# Side-chain preferences of a minibinder against bleomycin resistance protein

The target is a bacterial bleomycin resistance protein, from a family known for sequestering the antibiotic. The site lies on a set of β-strands and their adjoining loops, and the 76-residue minibinder meets it mainly through helices 1 and 2.

Target sequence: MERIGLGHAVPVLRVRDADAAARFYVDHLGFARDWEHRFAPELPLYLQVVRGDCTLHLSEHEGDGTPHAAVWIAVDDVHALHADLHARGVDATVDEDAPGGATLTVEDPDGNQLRFCRPA

Starting binder sequence: SLEARRQRLLRRGMRDIRGFVAWLQYKGFNKKQIHEYAADVANQIAEKFRADGDELLERRFRRAFEELMEALARSR

Computed backbone of the complex, before any changes:
Amino acid sequence: MERIGLGHAVPVLRVRDADAAARFYVDHLGFARDWEHRFAPELPLYLQVVRGDCTLHLSEHEGDGTPHAAVWIAVDDVHALHADLHARGVDATVDEDAPGGATLTVEDPDGNQLRFCRPA
Amino acid sequence: SLEARRQRLLRRGMRDIRGFVAWLQYKGFNKKQIHEYAADVANQIAEKFRADGDELLERRFRRAFEELMEALARSR
């Protein structure tokens, strides 16, 4: 009997300039630039960035993602993440009273929101 | 352990490849194009394993990639 299991989701975020977005994710959010693809030099870039178990795709392709997307990202210790990101120059604030628990929201240069929250 | 780490990295690398293949299928590429484009990403992943000094992981990943491409070639 085979179980139907869903795996790890990878959000695809629309960006205007994936190289510039990647610098934000690497320098300010501590991600690593992992792999990338471009069908030809003049065509849109598709890029994977990773930090721990969090994998995101940054896509310049029309039709990928939705402008100003929001993603929830599980983190065991929101305050520890806040301190880490503050050390990297991120001036975000933990919302202690968010309905789902303490939540740290960061906006990337293209208006996509990363919402870090401890899972229930 | 070193072997447990290899298994995690192998699973993650193959997850990346399967997701990229799915994206290529969504874009409408044929199986030959999918193989060619997925091989580019697979090489980037494999080279990171080699650069980290884990040649066994590199070989296992390249083998798993070729098995996936063979399975794709047989699919409808």

All structures here are computer models, and every effect on binding is predicted from them rather than measured. Each candidate is made from, and compared with, the current lead, initially the starting binder. Substitutions are always in the binder, and target residues are identified as such.

## The helices facing target Trp35 and Phe39

The first candidate combines Asp16 to Glu with Leu24 to Asn. Asp16 hydrogen-bonds to target Trp35 and Gln48, close to the like-charged Asp34, while Leu24 packs against target Phe39. The pair is predicted to be strongly deleterious, and no reliable bound model emerges. A longer acid may misplace the hydrogen bonds, or a polar amide may suit the phenyl ring poorly.

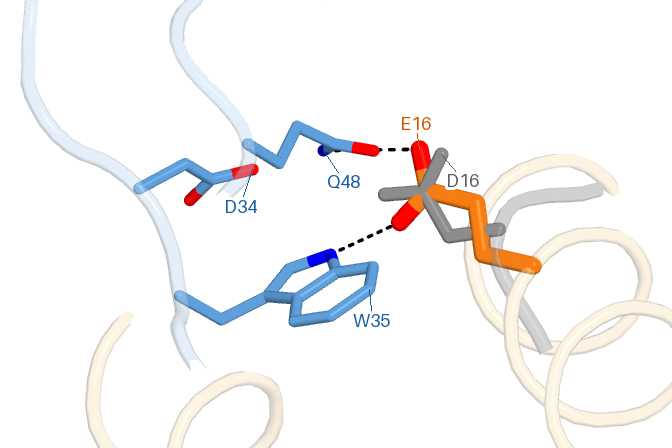
Asp16 to Glu near target Asp34, Trp35 and Gln48, with the old side chain gray, the new one orange and target residues blue. Dashes in these pictures mark polar contacts in a single prediction; some don't hold up in repeat predictions, and the text doesn't count them.

Trp23 to Phe is tested with Tyr37 to Trp. Trp23 lies against target Phe39, Tyr46 and His61, and Tyr37 against target His37 and Phe39. The prediction is strongly deleterious, with the binder's placement left uncertain. Both positions stay aromatic, so ring size or shape may matter at one or both.

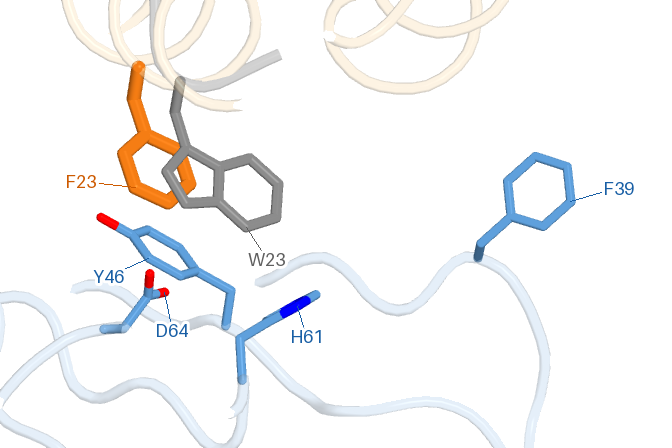
Trp23 to Phe, with target Phe39, Tyr46, His61 and Asp64.

Val41 to Met and Gln44 to His change residues that rest on target Trp35; Gln44 also hydrogen-bonds to the backbone of target Glu36. Together they are predicted to be strongly deleterious. There is no dependable complex to inspect, but crowding of the indole or loss of the backbone bond is plausible.

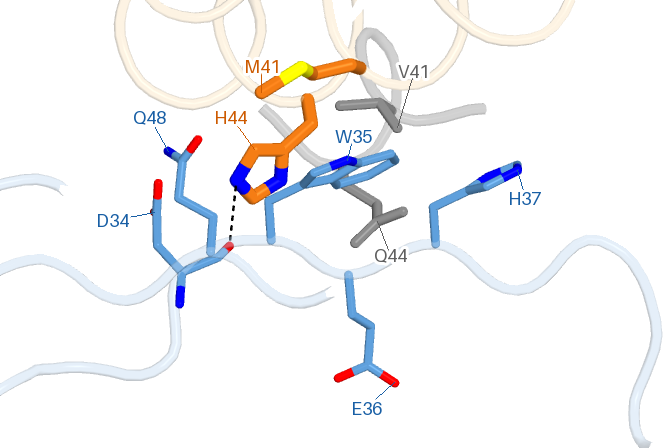
Val41 to Met and Gln44 to His, with target Asp34, Trp35, Glu36, His37 and Gln48.

## The connecting loop and flanking helical positions

Phe29 to Ala trims a loop residue that contacts target Phe39. This is predicted to be beneficial, and the candidate becomes the current lead. Ala29 has no persistent contact, but binder Trp23 now reaches target His37, while Asp16 loses its hydrogen bond to target Trp35. Removing the ring may let the helices settle better around the target's aromatic residues.

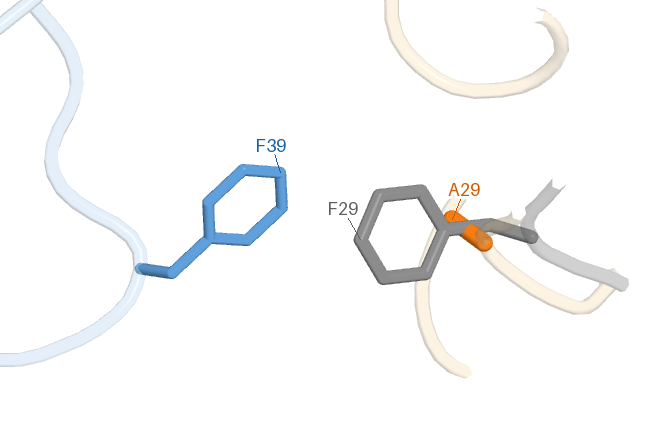
Phe29 to Ala beside target Phe39.

Arg12, which in the current lead hydrogen-bonds to target Thr55, is changed to Asn. The predicted effect is neutral, so the lead is retained. Asn12 makes no lasting contact, suggesting that this peripheral bond contributes little.

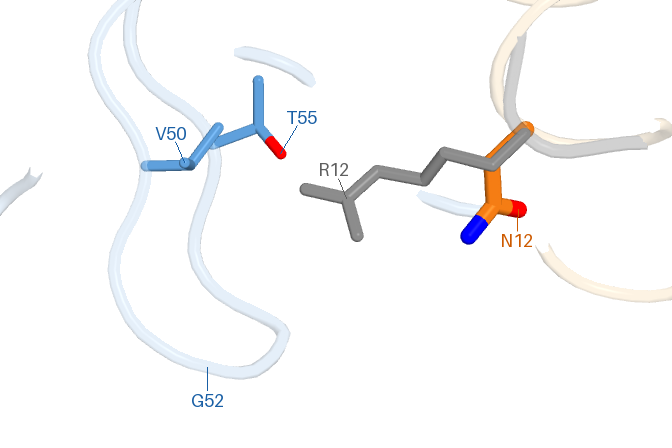
Arg12 to Asn, with target Val50, Gly52 and Thr55.

Asp40 to Tyr enlarges a residue that only grazes target Glu36. The substitution is predicted to be strongly deleterious. Tyr40 packs against target His37, and binder Trp23 loses its contact with that residue. The added ring may disturb packing that is worth more than its own.

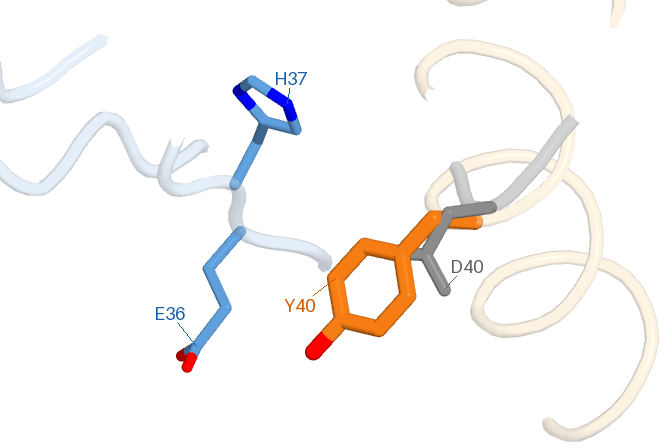
Asp40 to Tyr near target Glu36 and His37.

## The charged and polar borders of the aromatic patch

Lys27 to Arg accompanies Val41 to Ile. Lys27 lies along target Phe39 and His61 and forms a salt bridge with Asp64, while Val41 sits on target Trp35. Although conservative, the combination is predicted to be strongly deleterious. Arg27 keeps the packing but trades the salt bridge for a hydrogen bond to target His61, and Ile41 additionally touches target His37. Either the lost ion pair or the extra bulk could be responsible.

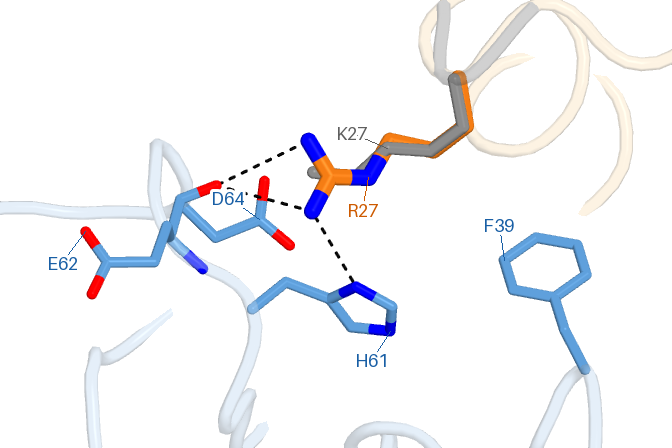
Lys27 to Arg, with target Phe39, His61, Glu62 and Asp64.

Gln44 to Glu replaces the amide that contacts target Trp35 and the Glu36 backbone. A strongly deleterious effect is predicted. Glu44 still meets the indole, but the hydrogen bond disappears. A carboxylate cannot donate to a backbone carbonyl, and its charge is probably unwelcome near target Asp34 and Glu36.

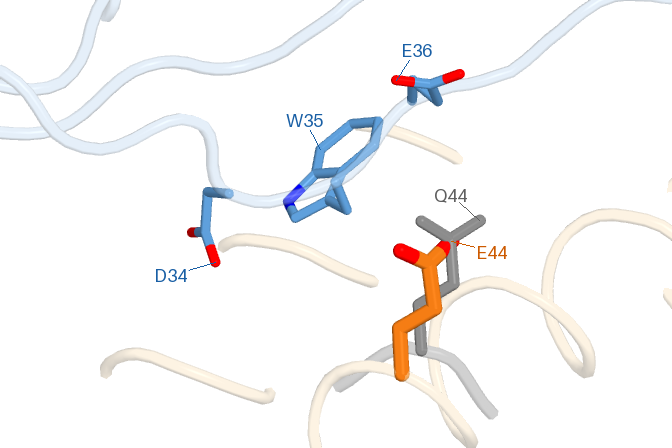
Gln44 to Glu, with target Asp34, Trp35 and Glu36.

Lys48, which rests against target Asp34, is changed to Arg. This is predicted to be deleterious. Arg48 contacts target Ala32 instead, so retaining the charge seems insufficient when the side chain moves away from the acid.

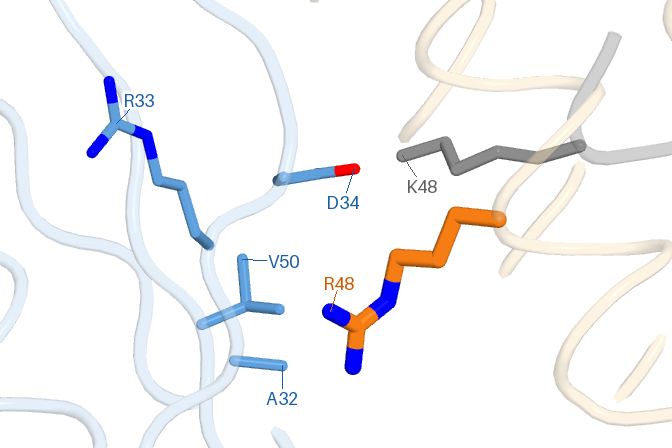
Lys48 to Arg, with target Ala32, Arg33, Asp34 and Val50.

Tyr26 to Leu is paired with Gln44 to Arg. Tyr26 only brushes target Gly63 and Asp64, whereas Gln44 engages target Trp35 and the Glu36 backbone. The result is predicted to be neutral, and neither substitution is kept. Leu26 has no stable contact, Arg44 hydrogen-bonds to the backbone of target Asp34, and binder Leu24 gains contact with target His37. Arginine may compensate by donating to a different point on the same strand, although the pairing obscures its individual effect.

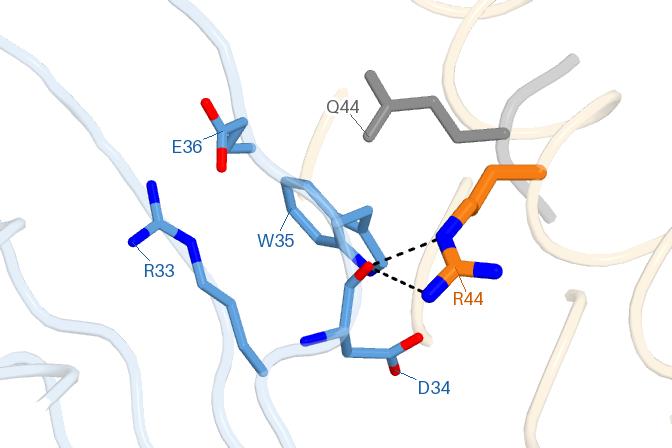
Gln44 to Arg, with target Arg33, Asp34, Trp35 and Glu36.

## Helix 2 along the target strand

Tyr37 to Gln and Val41 to Leu alter the residues covering target His37 and Phe39, and target Trp35, respectively. They are predicted to be strongly deleterious, and modelling finds no convincing bound arrangement. Loss of the aromatic face, a poorly fitting leucine, or both could account for this.

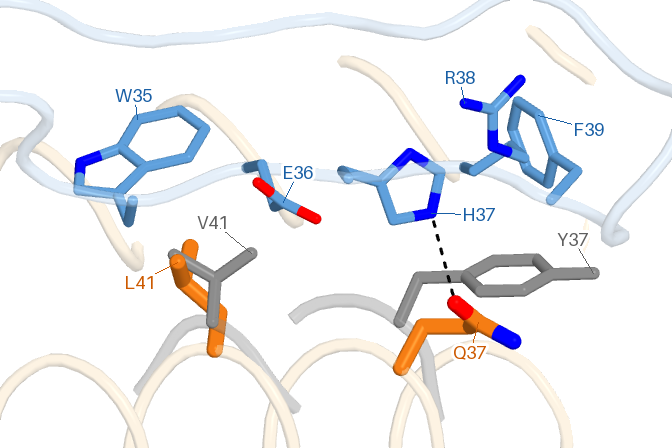
Tyr37 to Gln and Val41 to Leu, with target Trp35, Glu36, His37, Arg38 and Phe39.

Gln44 to Met puts a nonpolar chain in place of the amide bonded to the target Glu36 backbone. The prediction is strongly deleterious. Like glutamate, methionine retains contact with target Trp35 but forms no backbone bond. Since methionine is uncharged, the missing donor is the likelier common cause.

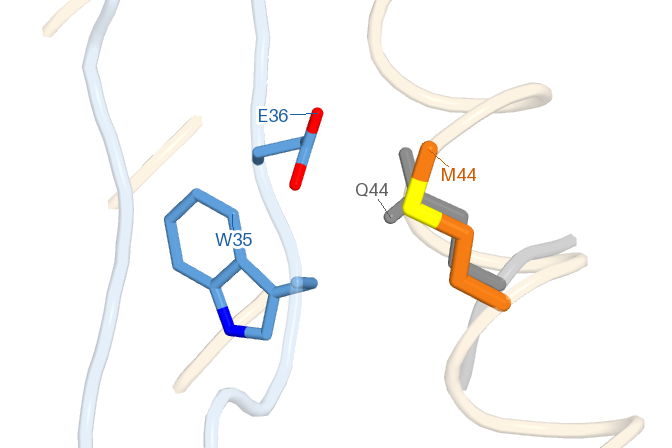
Gln44 to Met beside target Trp35 and Glu36.

## The binder's outer surface and helix 1

Arg5 to Glu and His35 to Arg involve binder residues with no sustained target contact. The pair is predicted to be neutral and is not adopted. Both new residues also stay clear of the target, and a salt bridge that appears between binder Arg8 and target Asp53 brings no evident net gain.

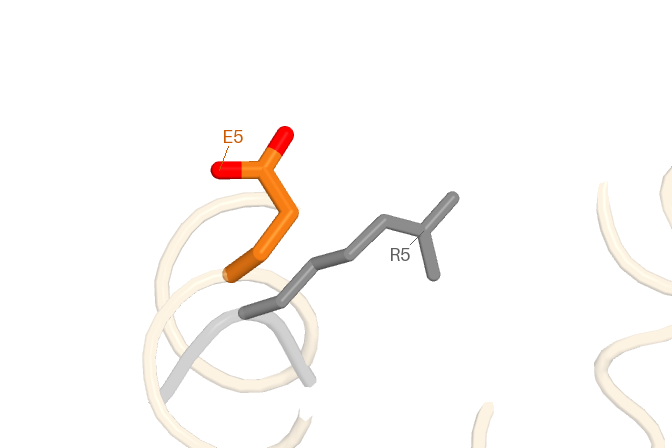
Arg5 to Glu, with no target residue near enough to draw.

Arg15 to Trp comes with Asp16 to Lys. Arg15 lightly touches target His8 and Thr55, while Asp16 hydrogen-bonds to target Gln48 near Asp34. This candidate is predicted to be strongly deleterious. Trp15 only skims target His8 and Val10, Lys16 forms a salt bridge with target Asp34, and binder Arg12 gains contact with target Asp53. The Gln48 bond is lost and may matter more than relieving charge repulsion, though the bulky tryptophan could also be at fault.

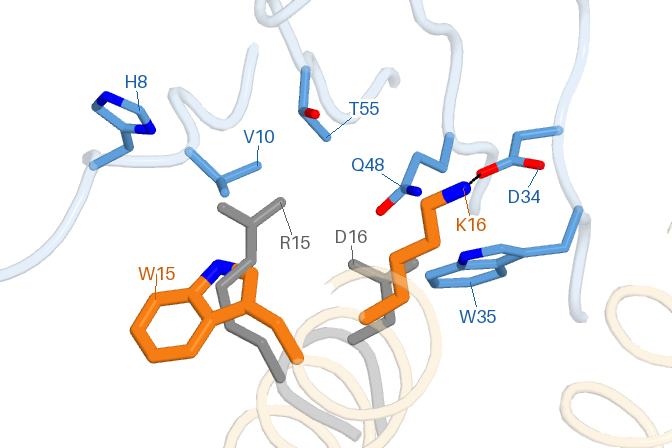
Arg15 to Trp and Asp16 to Lys, with target His8, Val10, Asp34, Trp35, Gln48 and Thr55.

Tyr26 to Ser is combined with Glu36 to Lys. Tyr26 has only glancing contact with target Gly63 and Asp64, and binder Glu36 has no consistent partner. The combination is predicted to be beneficial and becomes the current lead. Neither new residue holds a target contact, so direct interactions do not explain the gain. Less bulk at the rim or more positive charge toward an acidic target might contribute.

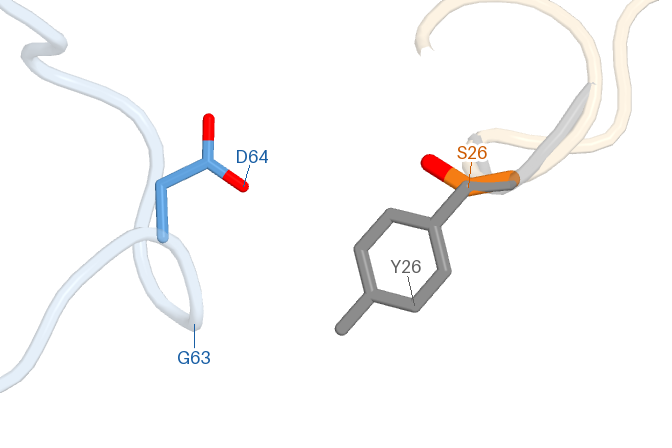
Tyr26 to Ser near target Gly63 and Asp64.

## Helix 1 between target Thr55 and Asp64

Trp23 to Lys is tested with Val41 to Leu. In the current lead, Trp23 packs against target His37, Phe39, Tyr46 and His61 and hydrogen-bonds to Asp64; Val41 contacts target Trp35. A strongly deleterious effect is predicted, without a trustworthy bound structure. Lysine probably cannot replace the broad indole surface, but Leu41 may share responsibility.

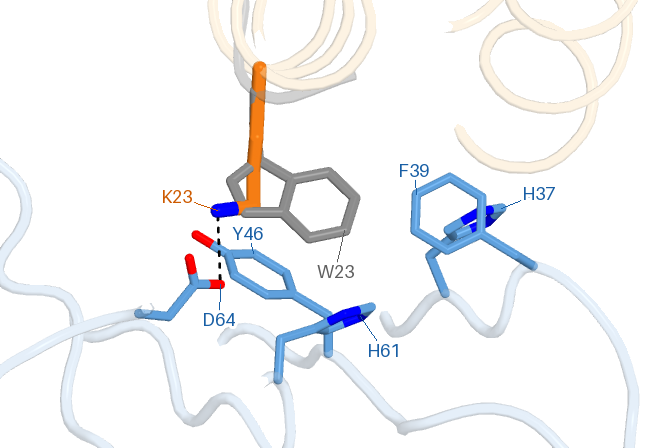
Trp23 to Lys, with target His37, Phe39, Tyr46, His61 and Asp64.

Arg15 to Ser and Lys27 to Leu change, respectively, a residue now hydrogen-bonded to target Thr55 and one contacting target Phe39, His61 and Asp64. They are predicted to be strongly deleterious. Ser15 has no regular partner, Leu27 retains only target Phe39, and binder Tyr37 loses a hydrogen bond to that residue's backbone. As with Arg27, the salt bridge to target Asp64 is gone, which suggests its importance without isolating it.

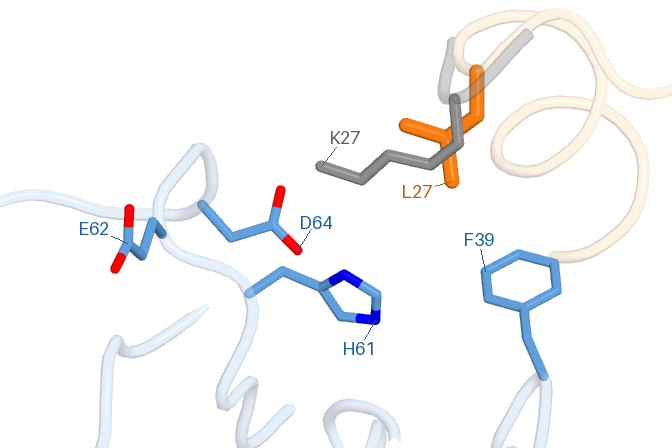
Lys27 to Leu, with target Phe39, His61, Glu62 and Asp64.

Arg12 to Lys replaces a side chain that touches target Val50 and hydrogen-bonds to Thr55. The change is predicted to be neutral, leaving the lead in place. Lys12 forms a salt bridge with target Asp34, while binder Arg15 loses its bond to target Thr55. Together with the asparagine result, this points to a tolerant position.

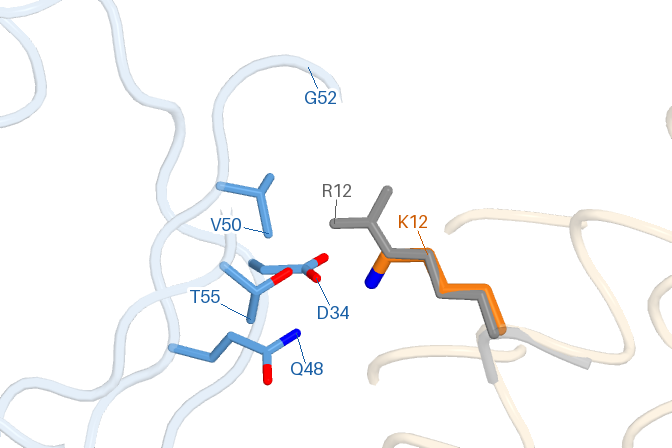
Arg12 to Lys, with target Asp34, Gln48, Val50, Gly52 and Thr55.

Ala4 to Glu, at a position without target contact, accompanies Trp23 to Arg, which removes the indole lying among target His37, Phe39, Tyr46 and His61. The prediction is deleterious. Arg23 keeps contact with target Tyr46 and forms a salt bridge with Asp64, and binder Lys48 gains a bond to the target Arg33 backbone. However, binder Lys27 loses target His61 and Asp64, and Tyr37 loses its backbone bond to target Phe39. Arginine appears to take over lysine's partner while giving up much of the aromatic packing.

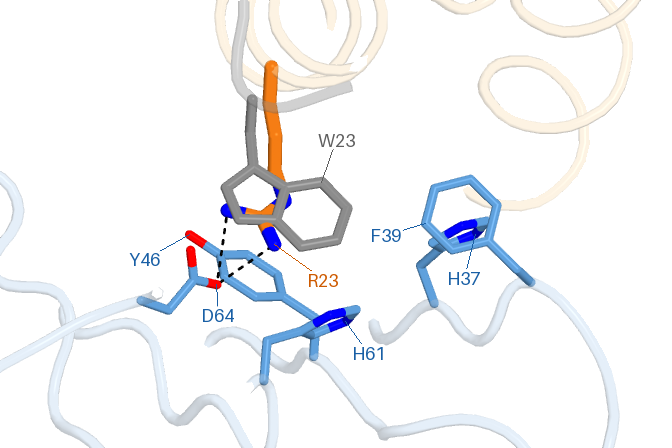
Trp23 to Arg, with target His37, Phe39, Tyr46, His61 and Asp64.

## The interface as a whole

The best design carries Tyr26 to Ser, Phe29 to Ala and Glu36 to Lys. Together these are predicted to be strongly beneficial relative to the start, and the interface is modelled with confidence.

Final binder sequence: SLEARRQRLLRRGMRDIRGFVAWLQSKGANKKQIHKYAADVANQIAEKFRADGDELLERRFRRAFEELMEALARSR

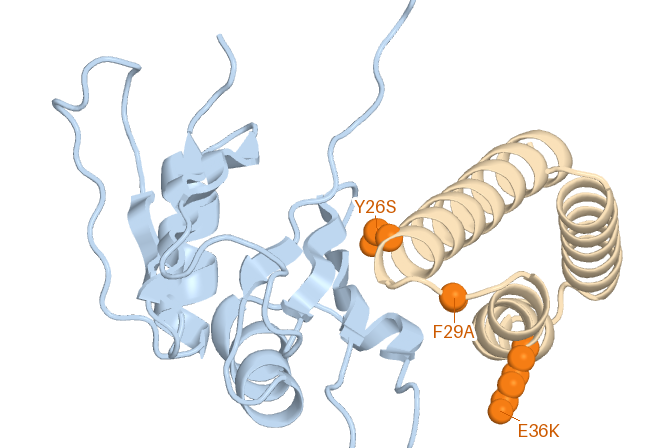
The final complex, with the target pale blue, the binder pale orange and side chains that differ from the start as orange spheres.

The predictions favor closely fitted coverage of the target's exposed rings. Binder Phe20, Val41 and Ile45 cover target Trp35, while Trp23, Leu24 and Tyr37 surround target Phe39. A broad indole at 23, a tyrosine at 37 and a compact valine at 41 appear preferable, although these were varied only in pairs, and Phe20 and Ile45 are untested.

Around this core, the models favor precisely placed polar groups: Asp16 toward target Trp35 and Gln48, Lys27 toward target Asp64, Lys48 beside target Asp34, and a hydrogen-bond donor at 44 that reaches the target backbone. Position 12 is permissive, and the edges do best with Ala29 and the Ser26 and Lys36 combination. The predictions argue against a bulky ring at 40, an acidic or nonpolar residue at 44, arginine at 48, and new salt bridges obtained at the expense of existing packing or hydrogen bonds.